The target was an HTH lysR-type domain-containing protein from Gammaproteobacteria.

Target sequence: MNKLRHMSLFAHIVESGSITAAAQSLDLSKSVVSQHLKSLEQDLGVTLLKRTTRRQSLTFAGKAFYEQCKVLNQTAQHAWHEAQ

Starting nanobody, numbered sequentially along the chain: QVQLQESGGGLVAAGGSLRLSCAASGNTRSINIMGWYRQAPGKERELVASITLSGITNYADSVKGRFTISRDNAKNTVYLAMASLKPEDTAVYYCAAIDISNFDPDEYNPDAWDYWGQGTQVTVSS

Predicted starting complex, target first:
């Protein structure tokens, strides 16, 4: 799997605020978005999102990973802008 | 810690327009969702509009087509443009925000919102 694509996708999912909003934004099903999250967690060997009773939240690792994924996306966007 | 400061409230005639602003300060990197709640006298607080960091919006049915939420991520500021105002829009309007770590929140539940402003009064005269 393309690690960069998964990292970029994770940042977008987090910034969309929910699985439902991310799925709508990406024109994907909720199950596909959930599978991307599960696959990423398996590849990393850590839990990024945890579910308690009726809530989901980023774990400490999830928040830290998101910050790096955000930098990745911003750097890519900047590179495209500068090349134009 | 995040602080939210509203501005732009006031008195306006029915059919008029107002623009509310809310500036966030402090640890603003932790904010994902920003939005507006309102509370009319004798009523419960209700969500008016919200916008995510990625620009996804949500509106209460009662304000669709009249209100527009927007966000300037560089300034950590959210705006509510209110047009075609009605006396029933009279309320205290609260800026609110949800922390980035709180994922898939129930935006319609005030308890899901982590940070709150002090509120600004909007009064629409008939």
């Amino acid at each position: 799997m393309n690690k960069l694509r998964h990292m970029s996708l994770f940042a977008h999912i987090v910034e969309s605020g929910s699985i439902t909003a991310a799925a709508q934004s990406l024109d994907l099903s909720k199950s596909v978005v959930s599978q991307h999250l599960k696959s990423l967690e398996q590849d990393l060997g850590v839990t990024l999102l945890k579910r308690t009773t009726r809530r989901q939240s980023l774990t400490f690792a999830g928040k830290a990973f998101y910050e790096q994924c955000k930098v990745l996306n911003q750097t890519a966007q900047h590179a495209w802008h500068e090349a134009q | 810690q995040v602080q939210l400061q509203e501005s732009g409230g006031g008195l306006v005639a029915a059919g008029g327009s107002l623009r509310l602003s809310c500036a966030a300060s402090g640890n603003t990197r932790s904010i994902n969702i920003m939005g507006w709640y309102r509370q009319a006298p004798g009523k419960e607080r209700e969500l008016v509009a919200s916008i995510t960091l990625s620009g996804i919006t949500n509106y209460a049915d009662s304000v669709k087509g009249r209100f527009t939420i927007s966000r300037d991520n560089a300034k950590n500021t959210v705006y509510l443009a209110m047009a075609s105002l009605k006396p029933e829009d009279t309320a205290v309007y609260y800026c609110a925000a949800i922390d980035i770590s709180n994922f898939d929140p129930d935006e319609y539940n005030p308890d899901a919102w982590d940070y709150w402003g002090q509120g600004t009064q909007v009064t629409v005269s008939s």

All structures and outcomes were computed rather than measured, so every statement about binding is a prediction from a modelled interface.

The first trial made S54A in CDR2. The serine lay against target E15, sharing a backbone-to-backbone hydrogen bond with it and making a further bond to its main chain. The variant was a better predicted binder and became the running best. Alanine kept the packing and the bond between backbones, which suggested that the hydroxyl was dispensable and that a small nonpolar side chain suited this close approach.

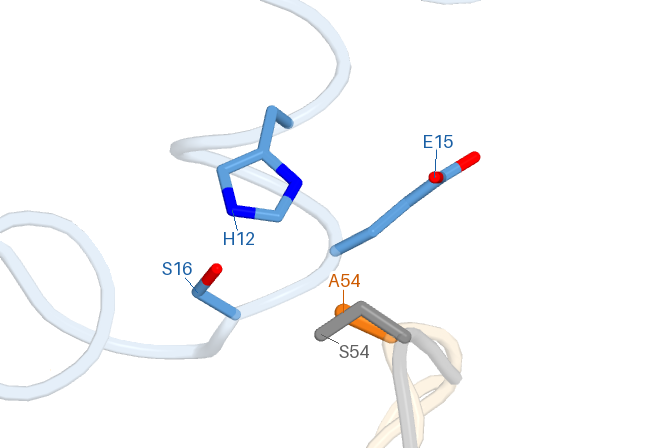
S54A beside target H12, E15 and S16, with the old side chain in gray, the new one in orange and target residues in blue. Dashes in these pictures mark polar contacts in a single prediction; the text counts only contacts that most of the models share.

The second trial introduced L53K next door, where the leucine rested on target E15 and bonded to it through the backbone. This gave a poorer predicted binder, and leucine was retained. Lysine preserved both contacts but sat close to target K70, so repulsion between positive charges probably outweighed any attraction to the glutamate.

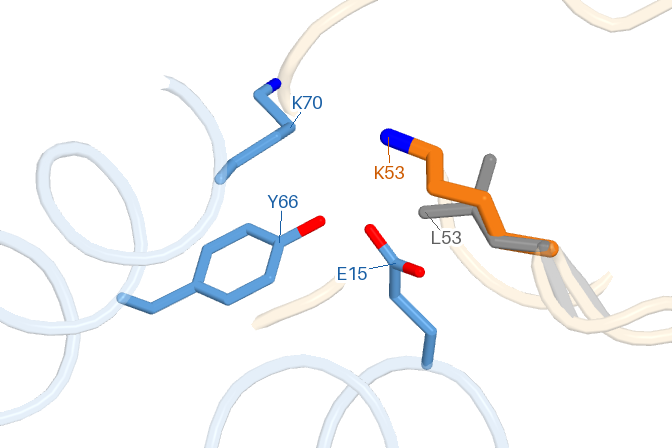
L53K with target E15, Y66 and K70.

The third trial combined F103M/D104G in CDR3. The phenylalanine contacted target I13, V14, G17, S18, I19, L49 and Q56 and paired its backbone with Q56, while the aspartate touched S18 and paired its backbone with G17. The result was a better predicted binder, and both substitutions were carried forward. Methionine exchanged the contact with target I19 for one with L58, glycine gave up S18, and both backbone bonds survived. A flexible hydrophobic chain may have fitted this patch more comfortably than a ring, or removing the carboxylate may have helped, but neither change was tested alone.

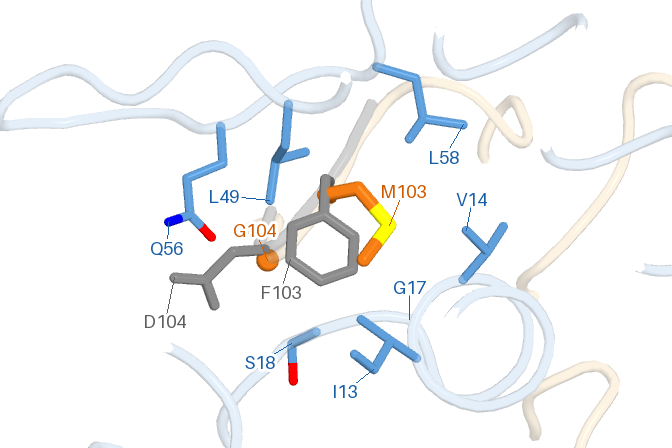
F103M/D104G among target I13, V14, G17, S18, L49, Q56 and L58.

The fourth trial tested N32Y/L53F. In CDR1, N32 hydrogen-bonded to the backbone of target V14 and leaned on E15, the residue also held by binder L53. The variant was a far poorer predicted binder than the running best and was discarded. It could not be placed reliably on the target. Two aromatic rings may have crowded the region around target E15, although their separate effects could not be read from this pair.

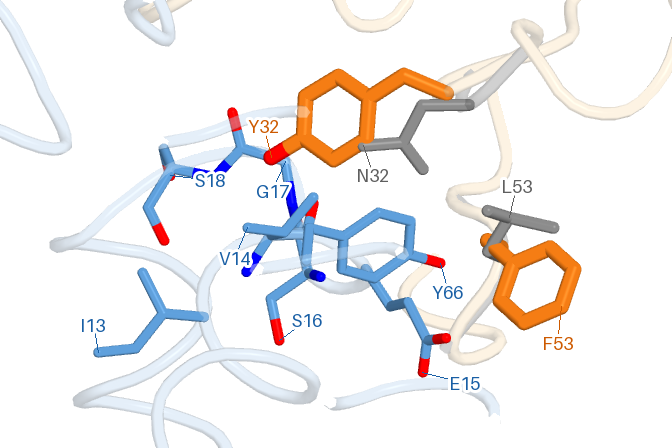
N32Y/L53F laid onto the earlier design's pose, with target I13 to S18 and Y66.

The fifth trial made G104K, replacing a glycine whose only contact was a backbone hydrogen bond with target G17. This produced a better predicted binder, which became the running best. In place of that bond, lysine hydrogen-bonded to the backbone of target T53 and lay against Q56, while binder I33 gained contact with target G17. The long, amine-tipped side chain apparently reached a loop that glycine could not.

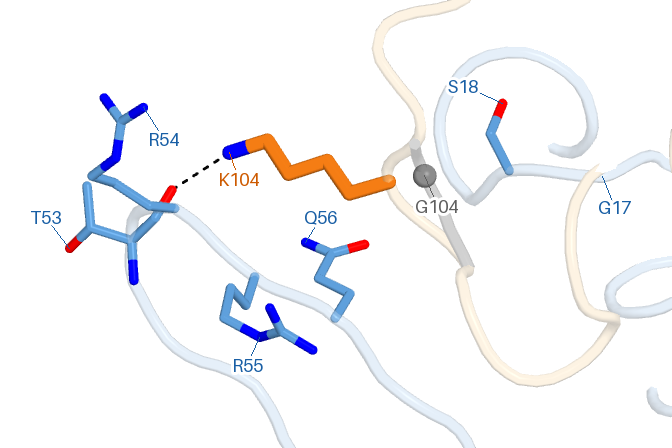
G104K with target G17, S18 and T53 to Q56.

The sixth trial paired T52A/I100L. Binder T52 bonded to the main chain of target E15 and touched S16, and binder I100 sat against target V14, K63 and Y66. The pair made a much poorer predicted binder and was not kept. No dependable binding mode emerged. Alanine lacks threonine's hydroxyl and leucine branches differently from isoleucine, so a lost hydrogen bond, an altered fit or both could have been responsible.

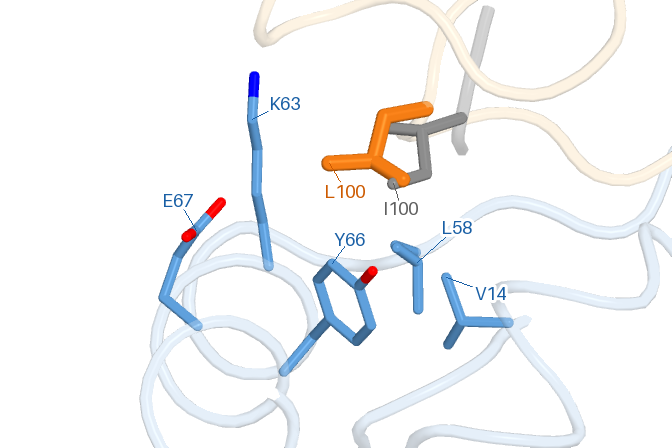
I100L with target V14, L58, K63, Y66 and E67.

The seventh trial made S101A, at a CDR3 residue that formed a backbone-to-backbone hydrogen bond with target L58. Predicted binding was essentially unchanged, and the running best kept its serine. Alanine maintained the bond, and binder R29 came into contact with target E67. The position seemed to contribute through its main chain, with little need for the hydroxyl.

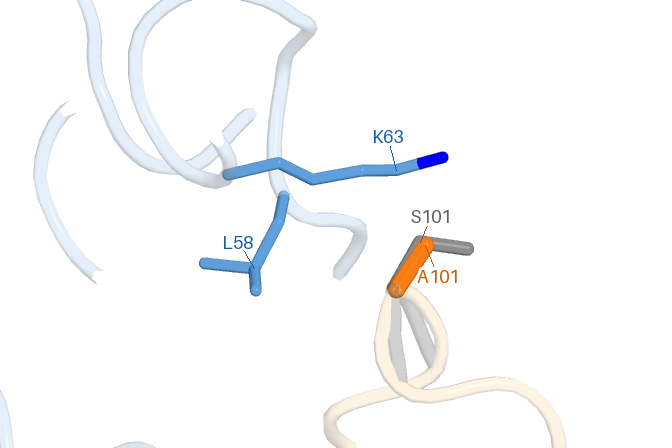
S101A beside target L58 and K63.

The eighth trial introduced N32D, changing the asparagine that bonded to the backbone of target V14 and touched E15. This was a far poorer predicted binder, and asparagine stayed. The modelled placement was too uncertain to yield contacts. Aspartate has nearly the same shape but lacks the amide's hydrogen-bond donor and would bring negative charge beside target E15, either of which could explain the loss.

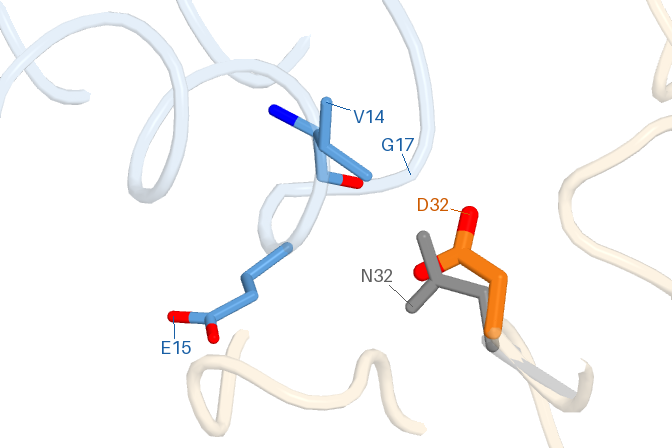
N32D laid onto the earlier design's pose, with target V14, E15 and G17.

The ninth trial made N102T, at a residue that only grazed target G17 and Q56. The variant was a much poorer predicted binder and was set aside. Threonine still brushed target Q56, and binder R29 gained a salt bridge with target E67, so the contacts did not explain the result. Asparagine may have supported a CDR3 conformation less accessible to a β-branched residue.

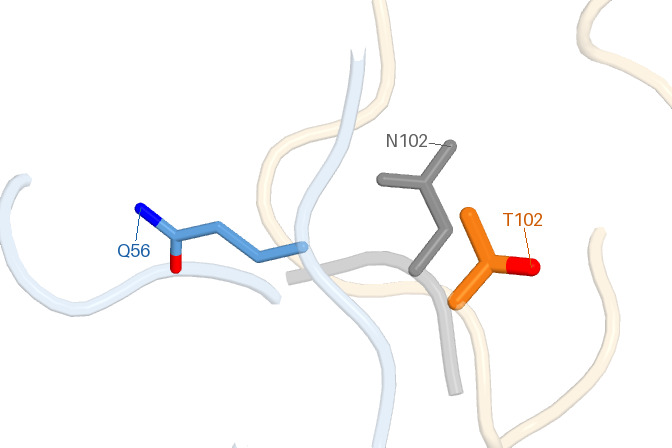
N102T beside target Q56.

The tenth trial tested L53E, replacing the leucine that lay on target E15 and shared a backbone bond with it. It gave a far poorer predicted binder, leaving the running best unchanged. The complex had no well-defined arrangement. A carboxylate next to target E15 would plausibly have been repelled, besides offering less nonpolar surface than leucine.

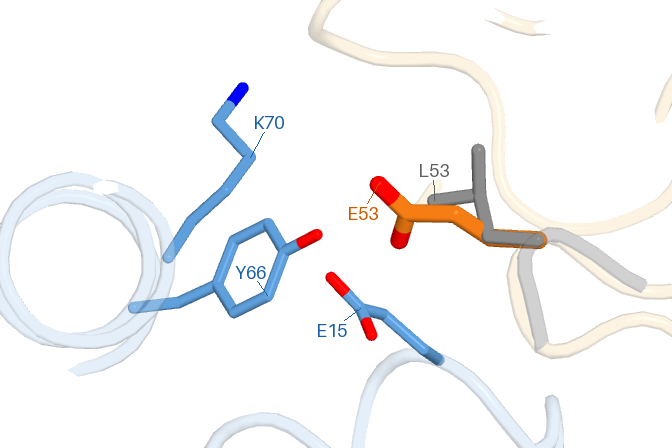
L53E laid onto the earlier design's pose, with target E15, Y66 and K70.

The eleventh trial combined S101A/K104G. The serine paired its backbone with target L58, and the lysine engaged target T53 and Q56. The combination was a poorer predicted binder and was dropped. Alanine kept its backbone bond, while glycine returned to bonding with target G17, which binder I33 no longer contacted. Binder R29 formed a salt bridge with target E67, and binder N102 met target R55. Because S101A alone had been neutral, losing the lysine was the likely cause.

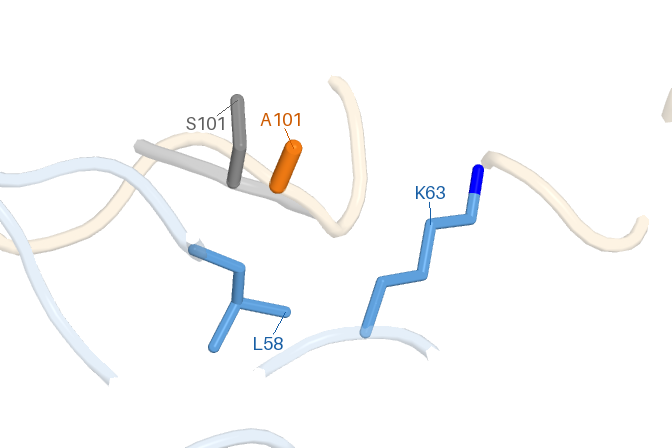
S101A with target L58 and K63.

The twelfth trial made M103L/K104I. The methionine lay across target I13, V14, G17, S18, L49, Q56 and L58, and the lysine reached T53 and Q56. This was a much poorer predicted binder and was not adopted. The nanobody shifted on the target, with leucine retaining only the L58 contact and the backbone bond to Q56, and isoleucine settling on S18 and L49. Binder E107 and D111 gained hydrogen bonds to target S18 and R54, respectively, but binder T52 lost its bond to target E15. The shorter, branched pair seemed unable to reproduce the earlier fit.

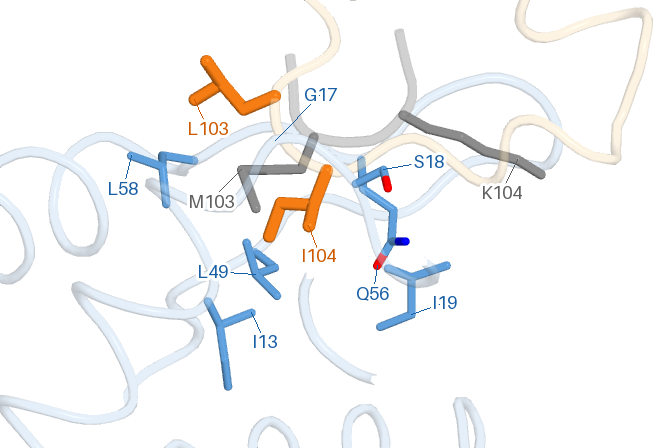
M103L/K104I among target I13, G17, S18, I19, L49, Q56 and L58.

The thirteenth trial introduced R29K/P105G at the edge of the interface, where the arginine lightly touched target E67 and the proline skimmed G17 and S18. The variant was a poorer predicted binder, and neither change was kept. Lysine found no stable partner, and glycine only brushed target R54 and R55. Binder N102 gained contacts with target R55 and S57, and binder K104 a backbone bond with target G17. However, binder I33, I100 and M103 lost their packing against target G17, V14 and L58, respectively. Removing proline may have loosened CDR3, though a contribution from R29K could not be excluded.

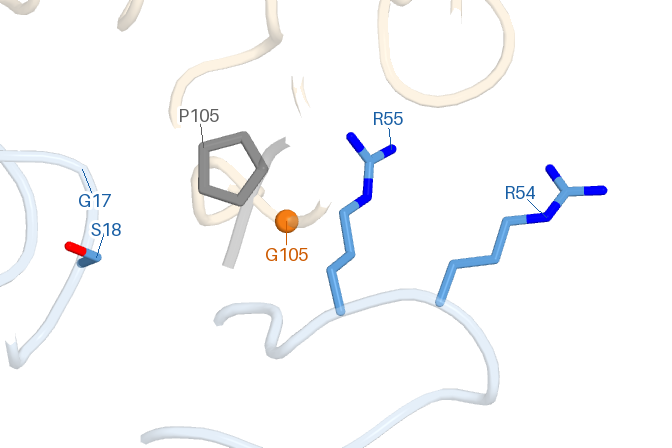
P105G with target G17, S18, R54 and R55.

The fourteenth trial made L53F alone, at the leucine resting on target E15. The result was a far poorer predicted binder, and leucine again remained. No trustworthy placement was obtained, perhaps because the rigid ring was too bulky for CDR2 to approach closely. This substitution could by itself have accounted for the fourth trial, leaving the effect of N32Y unknown.

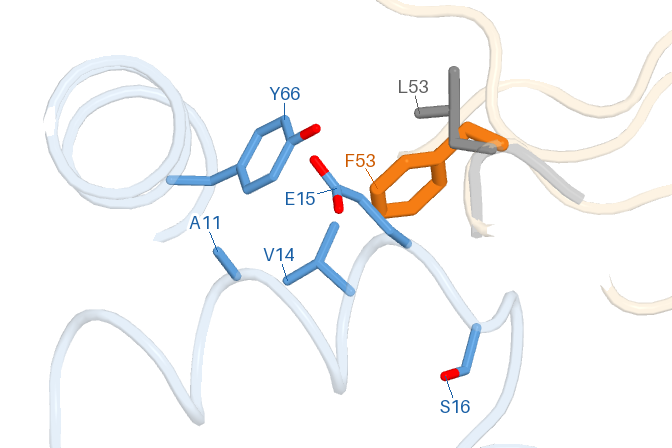
L53F laid onto the earlier design's pose, with target A11, V14, E15, S16 and Y66.

The fifteenth trial paired I56E/I100L. Binder I56 covered target S16 and A21, while binder I100 met target V14, K63 and Y66. The pair was a much poorer predicted binder and was rejected. Its position on the target was unresolved. Glutamate may have put charge into a contact suited to a nonpolar group, but I100L, shared with the sixth trial and never tested alone, could also have been responsible.

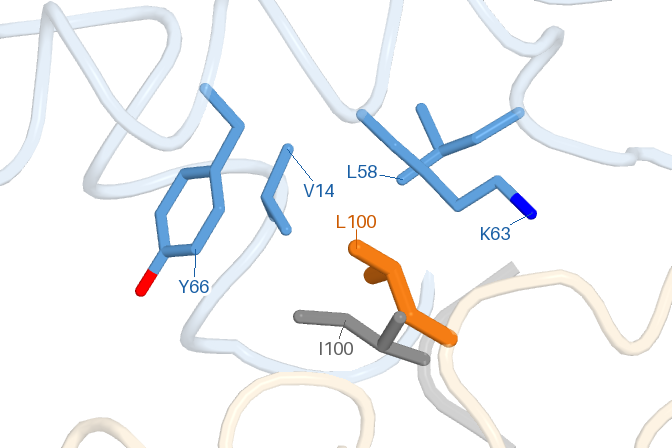
I100L laid onto the earlier design's pose, with target V14, L58, K63 and Y66.

The sixteenth trial tested A54D, where alanine sat against target E15 and bonded to it backbone to backbone. This gave a far poorer predicted binder, so alanine was retained. The model offered no reliable complex. As with N32D and L53E, an acid had been introduced beside target E15, making charge repulsion a plausible common explanation.

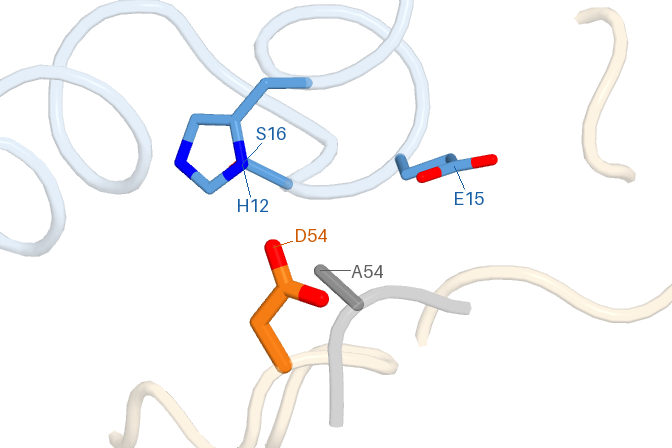
A54D beside target H12, E15 and S16.

The seventeenth trial combined I33V/S101Y. The isoleucine contacted target G17, and the serine shared a backbone bond with target L58. The variant was a much poorer predicted binder and was not carried forward. Valine scarcely reached target G17. Tyrosine kept the backbone bond, lay against target L58, K63, Y66 and E67, and hydrogen-bonded to E67, while binder I56 and N102 also gained contacts. Yet binder I100, M103 and K104 lost their packing against target V14, L58 and Q56, respectively. The ring may have made its contacts by displacing more valuable ones, although I33V could have shared in the loss.

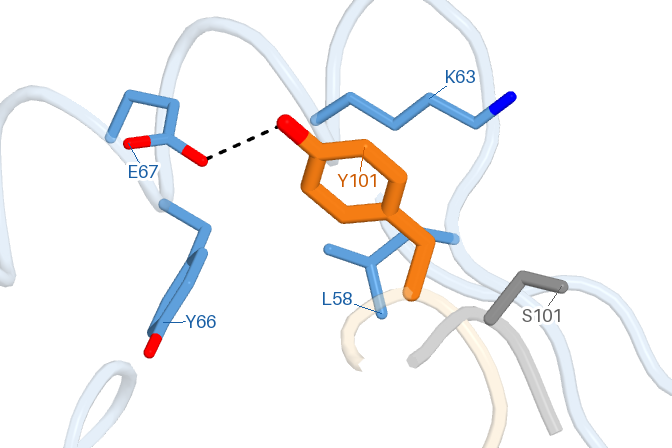
S101Y with target L58, K63, Y66 and E67.

The eighteenth trial made N102R, replacing the asparagine in glancing contact with target G17 and Q56. It was a poorer predicted binder, and the running best stood. Arginine made only marginal contact with target Q56. Binder K104 gained a backbone bond with target G17 and contact with S18 but came near target K30, and binder I33 lost its contact with target G17. The cost was probably indirect, arising from a rearranged loop that brought like charges together.

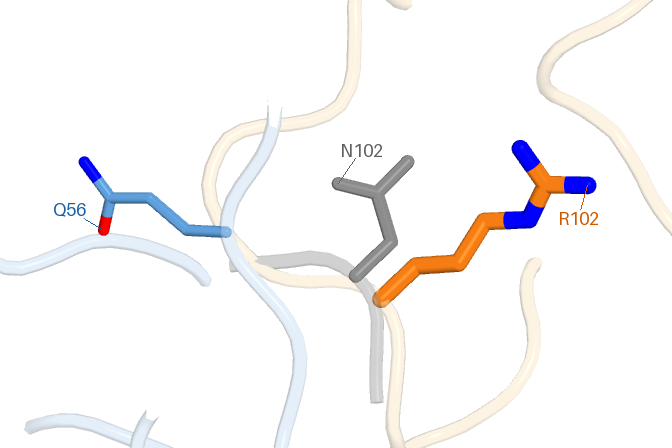
N102R beside target Q56.

The best design overall came from the fifth trial. It carried S54A/F103M/D104K relative to the starting nanobody and was a far better predicted binder than that design.

Final sequence: QVQLQESGGGLVAAGGSLRLSCAASGNTRSINIMGWYRQAPGKERELVASITLAGITNYADSVKGRFTISRDNAKNTVYLAMASLKPEDTAVYYCAAIDISNMKPDEYNPDAWDYWGQGTQVTVSS

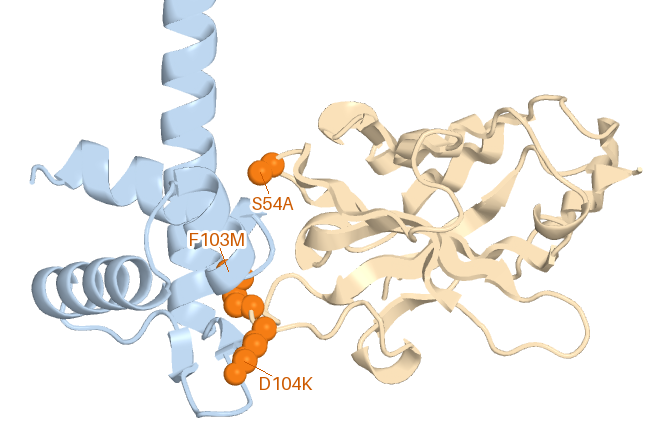
The whole final complex, with the target in pale blue, the binder in pale orange and side chains that differ from the start as orange spheres.

Taken together, the predictions favored a binder that held the backbone of target V14 and E15 with CDR1 and CDR2, and that of target Q56 and L58 with CDR3. Around target E15, they preferred a neutral amide at binder position 32, leucine at 53 and a small alanine at 54. Acids at any of these positions were strongly disfavored, as was phenylalanine at 53, where lysine carried a smaller penalty. The hydroxyl-bearing T52 and the nonpolar I33, I56 and I100 of the binder also formed part of the interface and appeared worth keeping, although they were changed only in pairs.

In CDR3, the predictions favored a small serine or alanine at 101, a flexible, hydrophobic methionine at 103 (introduced only alongside another change), and a long lysine at 104 that could reach the backbone of target T53. They also favored leaving binder N102, and possibly P105, in place despite their slight contact with the target. Substitutions that added new contacts while disturbing the packing of binder I33, I100 or M103 consistently gave poorer predicted binders.